The target was a helix-turn-helix domain protein from Streptomyces.

Target sequence: MPARLLSIPAVAAVLDVDRRTVYRFVAAGDLPVVDLRTGTGRSRIRVPAACLDEFISSRAVIASRPRR

Starting minibinder sequence: SSRERADRLLDAIERIIAGDDRARTAMMALFFAVERGDLEAADRAVEALRGLSRRKRRGIRRALRRFRRRFRRAGRVSPELVEEATEEMLRAVQ

Folding the sequences together gives this model.
Amino acid sequence: MPARLLSIPAVAAVLDVDRRTVYRFVAAGDLPVVDLRTGTGRSRIRVPAACLDEFISSRAVIASRPRR
Amino acid sequence: SSRERADRLLDAIERIIAGDDRARTAMMALFFAVERGDLEAADRAVEALRGLSRRKRRGIRRALRRFRRRFRRAGRVSPELVEEATEEMLRAVQ
């Protein structure tokens, strides 16, 4: 499957939080990023969708889990 | 309020470091590190500021040394100390 990458504003929209909160997650290392800089061009930071999915799953709070 | 001060400083970082996501992200990480008194994280964030000139990075390191000294003397972080350090760093990048 092709990798999908999200900008910081897009991640904020997905999580329904302020962009500054996303920067806190990135700074803490909780949300991995990639840098799409080409040569001497401007840096573009993106979050892989798979990493965002893992982040969401790790933060899931369910009142009860299926018994096992 | 402390939250309002933090928001203003983060808005300033976004405005001043436009067009380079890595430099902006590094400055955000630096602010958060200073905010919690994490000096090792602050050093790592400074090393990620490759999108800034040597002169600007030197100014940021000077501000961080002053913050480190005051933080160690006080034994704790205060909103005023964070604000002073961050504003000094922002002046260095302008």

All structures and binding effects described here were computed rather than measured and, however plausible, remain predictions.

Benchmarked against the starting design, the G19V+R22E+A29R variant ranked lower for predicted binding. Binder R22, in helix 2, had formed a salt bridge with target D35 and lain against target I45, while loop residue G19 had made a backbone hydrogen bond to target R44. Binder A29 had only grazed target A27. The variant could not be placed reliably, but a glutamate facing target D35 would plausibly be repelled.

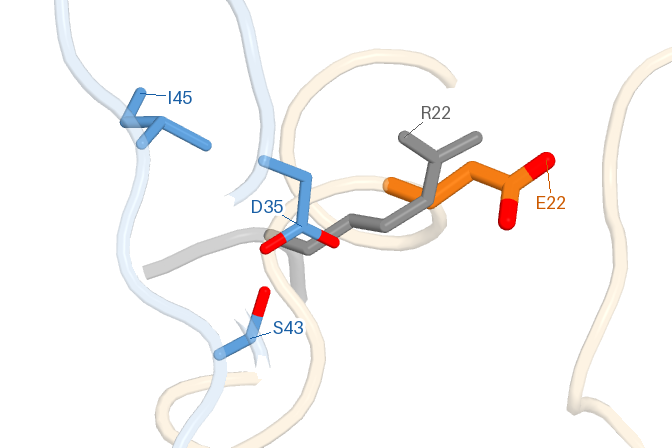
R22E beside target D35, S43 and I45, with the old side chain gray, the new one orange and target residues blue. Throughout, dashed lines are the polar contacts of just the one model drawn; the text counts only contacts that most of the models share.

Versus the starting design, the R22F+F32E variant was predicted to be the weaker binder. Phenylalanine at position 22 could not keep the salt bridge to target D35, and glutamate at 32 removed a ring that had rested on target Y23 and R24. No dependable complex emerged, and either loss could have contributed.

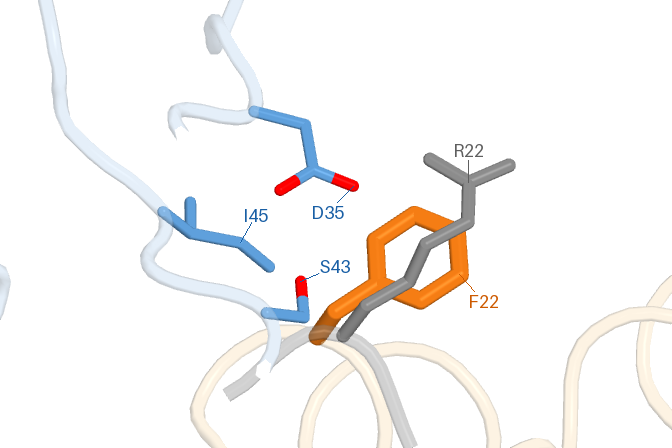
R22F with target D35, S43 and I45.

In the D21E+T25V variant, predicted recognition of the target was greatly improved over the starting design. Both changes lay in helix 2. Binder E21 kept the aspartate's contacts along a target strand: main-chain pairing with S43, packing against R44 and I45, a hydrogen bond to the I45 backbone and a salt bridge with R46. Binder V25 settled against target Y23 and I45, which threonine had only brushed, and binder A6 and L10 gained contact with target R20 and R19, respectively. Exchanging a hydroxyl for a methyl probably suited the nonpolar patch, and glutamate may have reached the strand more comfortably, but the effects were not separated. This variant became the working design.

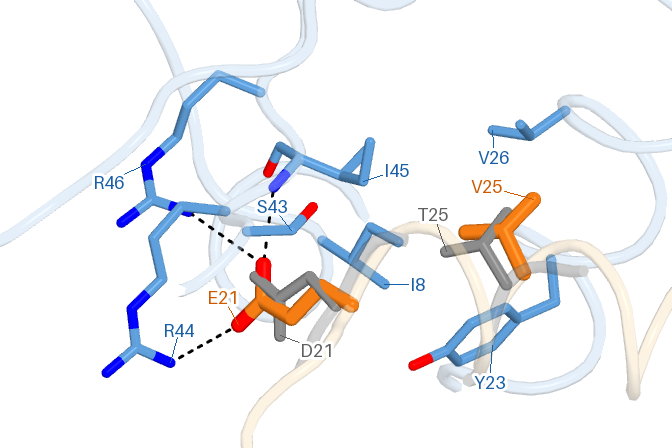
D21E and T25V with target Y23, V26 and S43 through R46.

For the A6D+A29Y variant, computed affinity fell sharply relative to the working design. Binder D6, in the loop before helix 1, added a salt bridge with target R20, and Y29 touched target A27 as alanine had. Binder R22 lost its backbone hydrogen bond to target S43, but the contacts did not readily explain so large a drop.

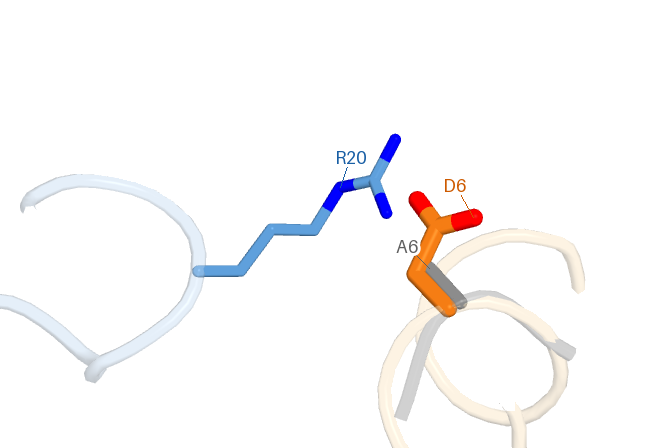
A6D with target R20.

Binding of the E21R+M28D variant was predicted to be much weaker than that of the working design. Arginine replaced the acidic partner of target R46, and aspartate replaced a helix 2 methionine that had leaned on target Y23. Charge repulsion and lost nonpolar contact were both plausible causes, although the variant's position was too uncertain to tell.

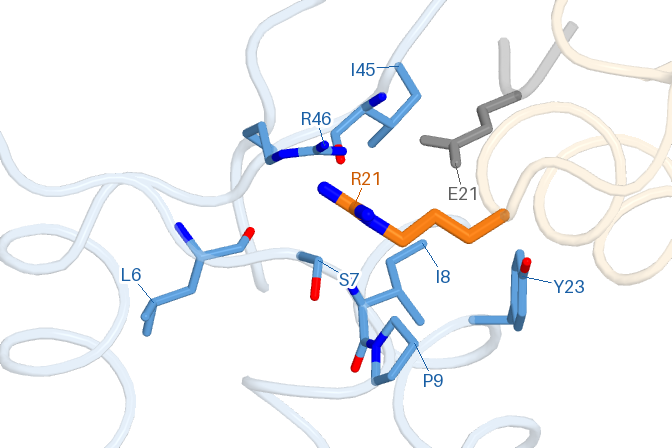
E21R laid onto the earlier design's pose, with target residues including I8, I45 and R46.

In this binder, R22N+F32L greatly reduced modelled binding. Binder N22 retained the backbone hydrogen bond to target S43 but lost hold of target D35 and I45. Binder F32 had spread across target R20, Y23, R24 and A27, whereas leucine only skimmed that helix. Both replacements were probably too small to do the original jobs, and asparagine also lacked the charge.

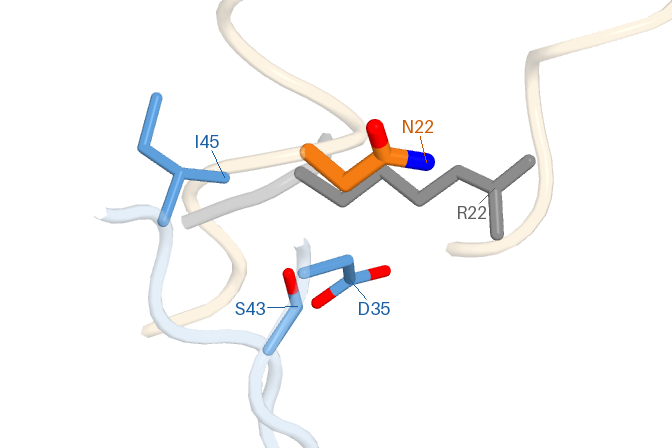
R22N with target D35, S43 and I45.

Benchmarked against the working design, the L10Y+V25I+F32D variant ranked far lower for predicted binding. In helix 1, binder L10 had contacted target R19, R20 and Y23, of which tyrosine kept only R20. Binder I25 extended its reach to target V26 and A27, while D32 traded broad aromatic packing for a salt bridge with target R24. The gains apparently failed to offset the losses, which included the salt bridge from binder D11 to target R19.

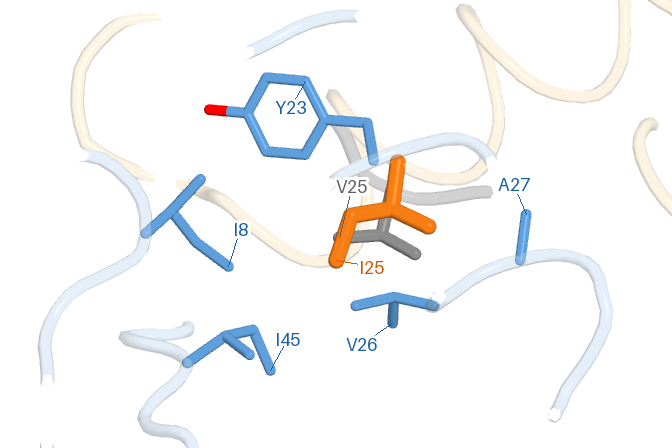
V25I with target I8, Y23, V26, A27 and I45.

Versus the working design, the L10R+F32D variant was expected to be the weaker binder. Binder R10 found no stable partner, perhaps because target R19 and R20 shared its charge, and D32 again paired with target R24 in place of the ring's packing. The binder shifted, with its D20 and R22 gaining contact with target S43 and its D11 parting from target R19.

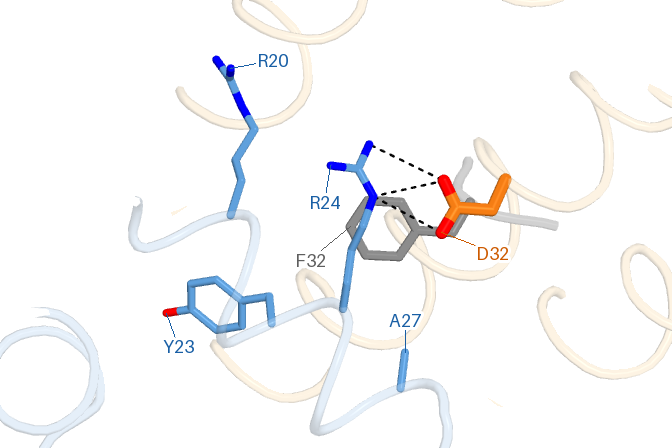
F32D with target R20, Y23, R24 and A27.

In the I16N+R22D+V25Y variant, modelled recognition was much poorer than in the working design. The binder moved, and D22 engaged target S43 through R46 without the former link to target D35, while binder E21 took up target P9 and R19. Binder Y25 still met target Y23 and I45, and position 16, in helix 1, stayed out of contact. The reversed charge and larger ring may have forced a less favorable arrangement, despite its new salt bridges.

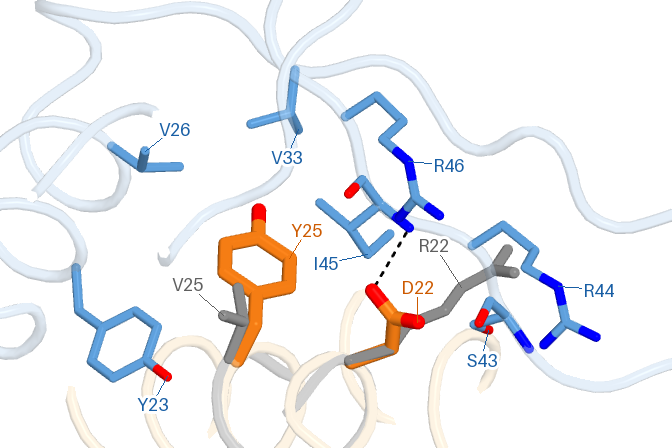
R22D and V25Y with target Y23, V26 and S43 through R46, the old binder laid onto the new pose.

For the E14N+R22N variant, predicted affinity dropped steeply relative to the working design. Binder E14, in helix 1, had formed a salt bridge with target R19 and a hydrogen bond with target Y23, while R22 had paired with target D35. No trustworthy docking resulted, consistent with short, neutral amides being unable to replace these charge pairs.

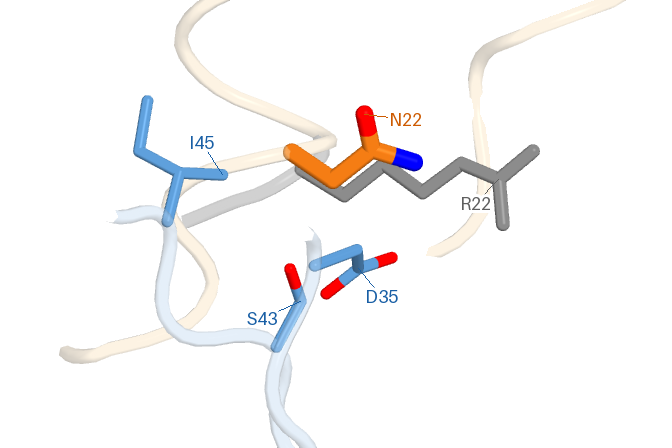
R22N beside target D35, S43 and I45.

Binding of the G19W+D20Q+R24W variant was computed to be far weaker than that of the working design. Binder loop residues G19 and D20 had made only glancing contact around target S43, as had binder R24 with target Y23, so lost contacts explained little. The bound geometry was unresolved; the tryptophans may have crowded the interface, or the loop may have changed shape.

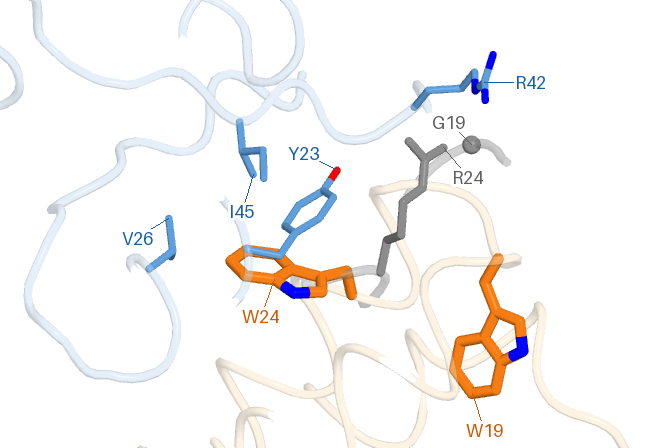
R24W and G19W with target Y23, V26, R42 and I45.

In this binder, L10R+E14Y+R22H strongly reduced predicted binding. The changes put a positive charge where leucine had met target R19 and R20, removed an acidic partner of target R19, and offered target D35 a shorter, mostly neutral histidine. All plausibly worsened the charge match, and the binder had no well-defined placement.

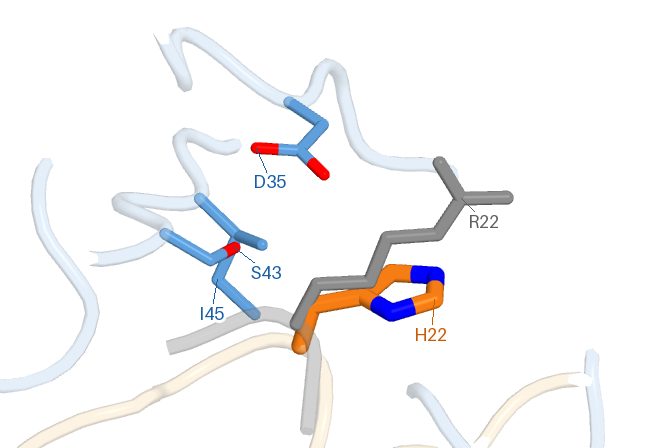
R22H with target D35, S43 and I45.

Benchmarked against the working design, the A6G+E21D variant ranked lower for computed binding. Glycine gave up most of alanine's contact with target R20. Binder D21 made the same kinds of contact as glutamate, while V25 exchanged target I45 for target V26. The shorter acid may have subtly altered how helix 2 sat, although its effect was not isolated.

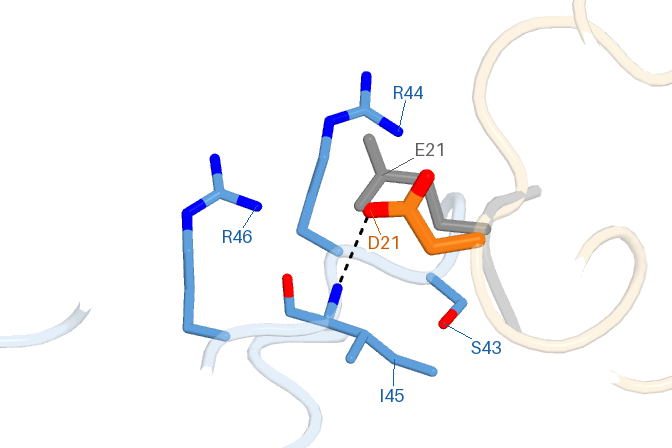
E21D with target S43, R44, I45 and R46.

Versus the working design, the A6W+E21I+M28G variant was predicted to be much the weaker binder. Isoleucine could not form the salt bridge to target R46, glycine left no side chain to cover target Y23, and tryptophan added bulk near target R20. Glycine might also have loosened helix 2, but no reliable complex was available to distinguish these explanations.

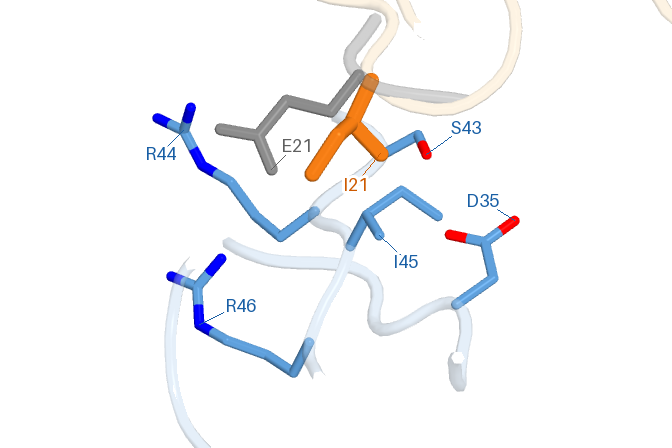
E21I laid onto the earlier design's pose, with target D35 and S43 through R46.

In the E14V+D20T variant, predicted recognition was far poorer than in the working design. Valine could reproduce neither of the polar links from binder E14 to target R19 and Y23, whereas binder D20 had only brushed target S43. The binding mode was uncertain, but removing acids probably suited this arginine-rich surface poorly.

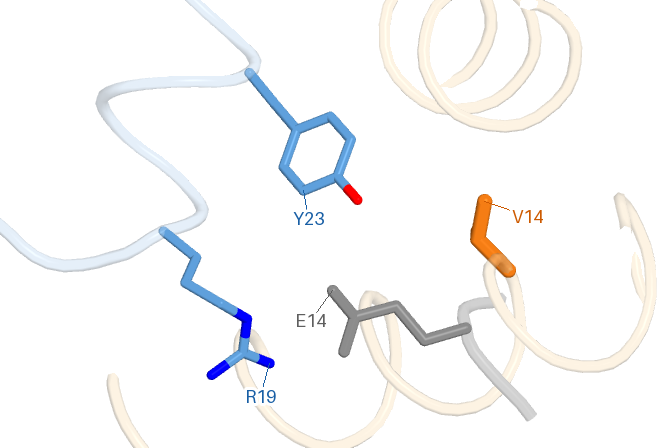
E14V laid onto the earlier design's pose, with target R19 and Y23.

For the D20H+R24K variant, modelled affinity fell far below that of the working design. The variant could not be positioned with confidence, which the faint earlier contacts with target S43 and Y23 did not explain. Binder D20 had, however, paired with target R37 in the starting design, so its charge may have mattered.

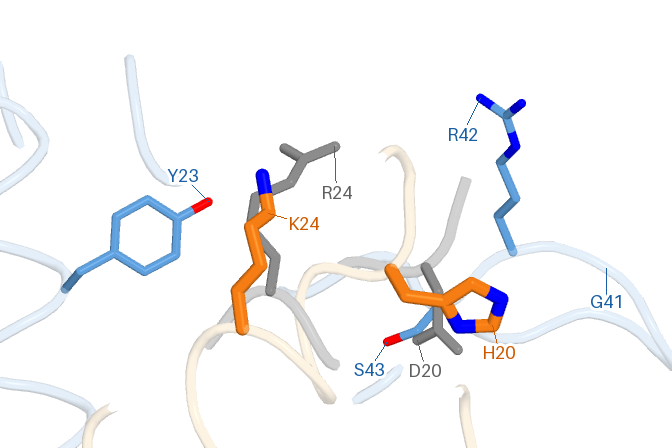
D20H and R24K with target Y23, G41, R42 and S43.

Binding of the L10V+G19H variant was predicted to be stronger than that of the working design. Binder V10 preserved leucine's contacts with target R19, R20 and Y23. Where glycine had hardly engaged, H19 lay against target R42, hydrogen bonded to it and paired main chains with target S43. Binder V25 also gained contact with target V26. Better anchoring of the loop was a plausible cause, though the smaller residue at 10 may have helped. Both changes were carried forward.

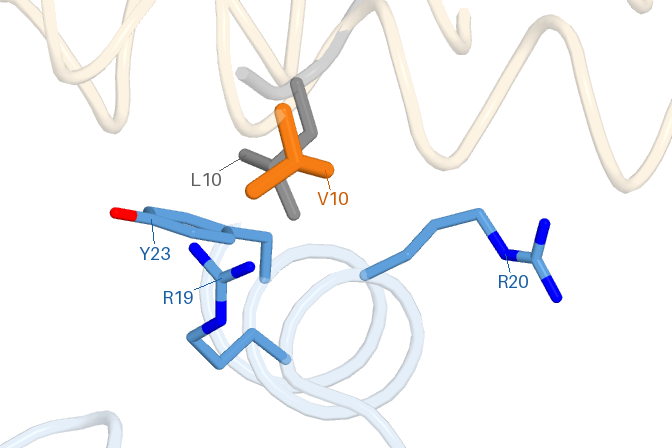
L10V with target R19, R20 and Y23.

In this updated binder, A6G+E80A+E83R boosted predicted binding. Position 6 lost contact with target R20, and neighboring binder D7 gained packing against that arginine. Positions 80 and 83, in helix 5, had no lasting target contact before or after, so the contacts offered no clear explanation. The tolerance of A6G here suggested that E21D had been the liability in their earlier pairing. This variant became the working design.

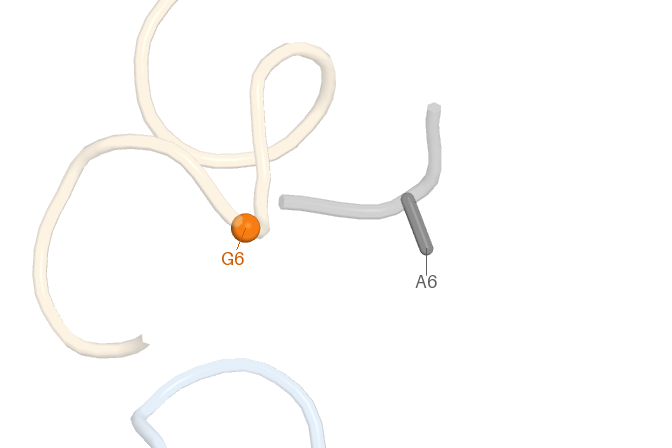
A6G with the old binder laid onto the new pose and no target residue near enough to draw.

Benchmarked against that working design, the D11G+E21D+F32I variant ranked far lower for predicted binding. Glycine at 11 abolished a salt bridge with target R19, and I32 held target R24 but lost target R20, Y23 and A27. Binder D21 kept the strand contacts, while D7 parted from target R20 and V10 from target Y23. A looser grip on the target helix was the likely cause.

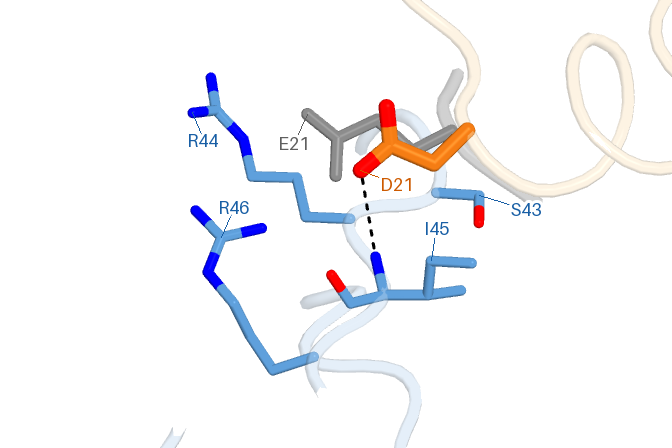
E21D beside target S43, R44, I45 and R46.

The best design overall carried A6G+L10V+G19H+D21E+T25V+E80A+E83R. It had a confidently modelled interface and was predicted to bind far better than the starting design.

Final sequence: SSRERGDRLVDAIERIIAHDERARVAMMALFFAVERGDLEAADRAVEALRGLSRRKRRGIRRALRRFRRRFRRAGRVSPALVREATEEMLRAVQ

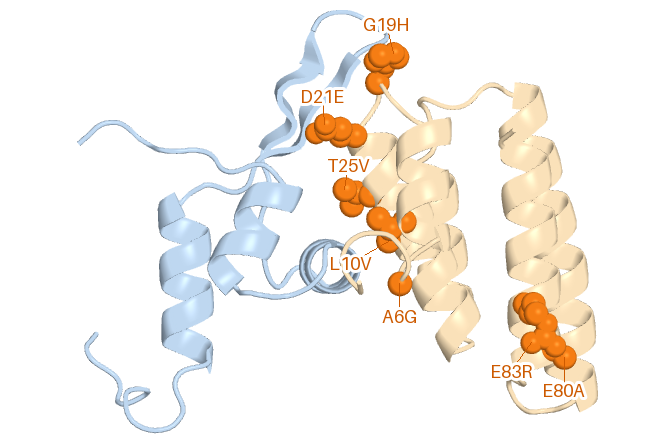
The whole final complex, with the target pale blue, the binder pale orange and side chains that differ from the start as orange spheres.

Overall, the predictions favored a binder that met the target's arginines with acids: binder D7 for target R20, D11 and E14 for target R19, D20 for target R37, E21 for target R46, and E35 for target R24. Glutamate appeared preferable to aspartate at 21. Position 22 instead favored arginine, opposite target D35, and every variant replacing it fared worse. Binder H19 and E21 also secured the target strand by main-chain pairing with S43.

Around target Y23, the predictions favored nonpolar binder residues: compact aliphatic side chains at 10 and 25, methionine at 28 and phenylalanine at 32. They disfavored variants with arginine at 10 or 21, tryptophans at 19 and 24, lost acids at 11, 14 or 20, or a replacement for the ring at 32, even one that added a salt bridge. Because every variant combined changes, these preferences for individual positions remained inferences.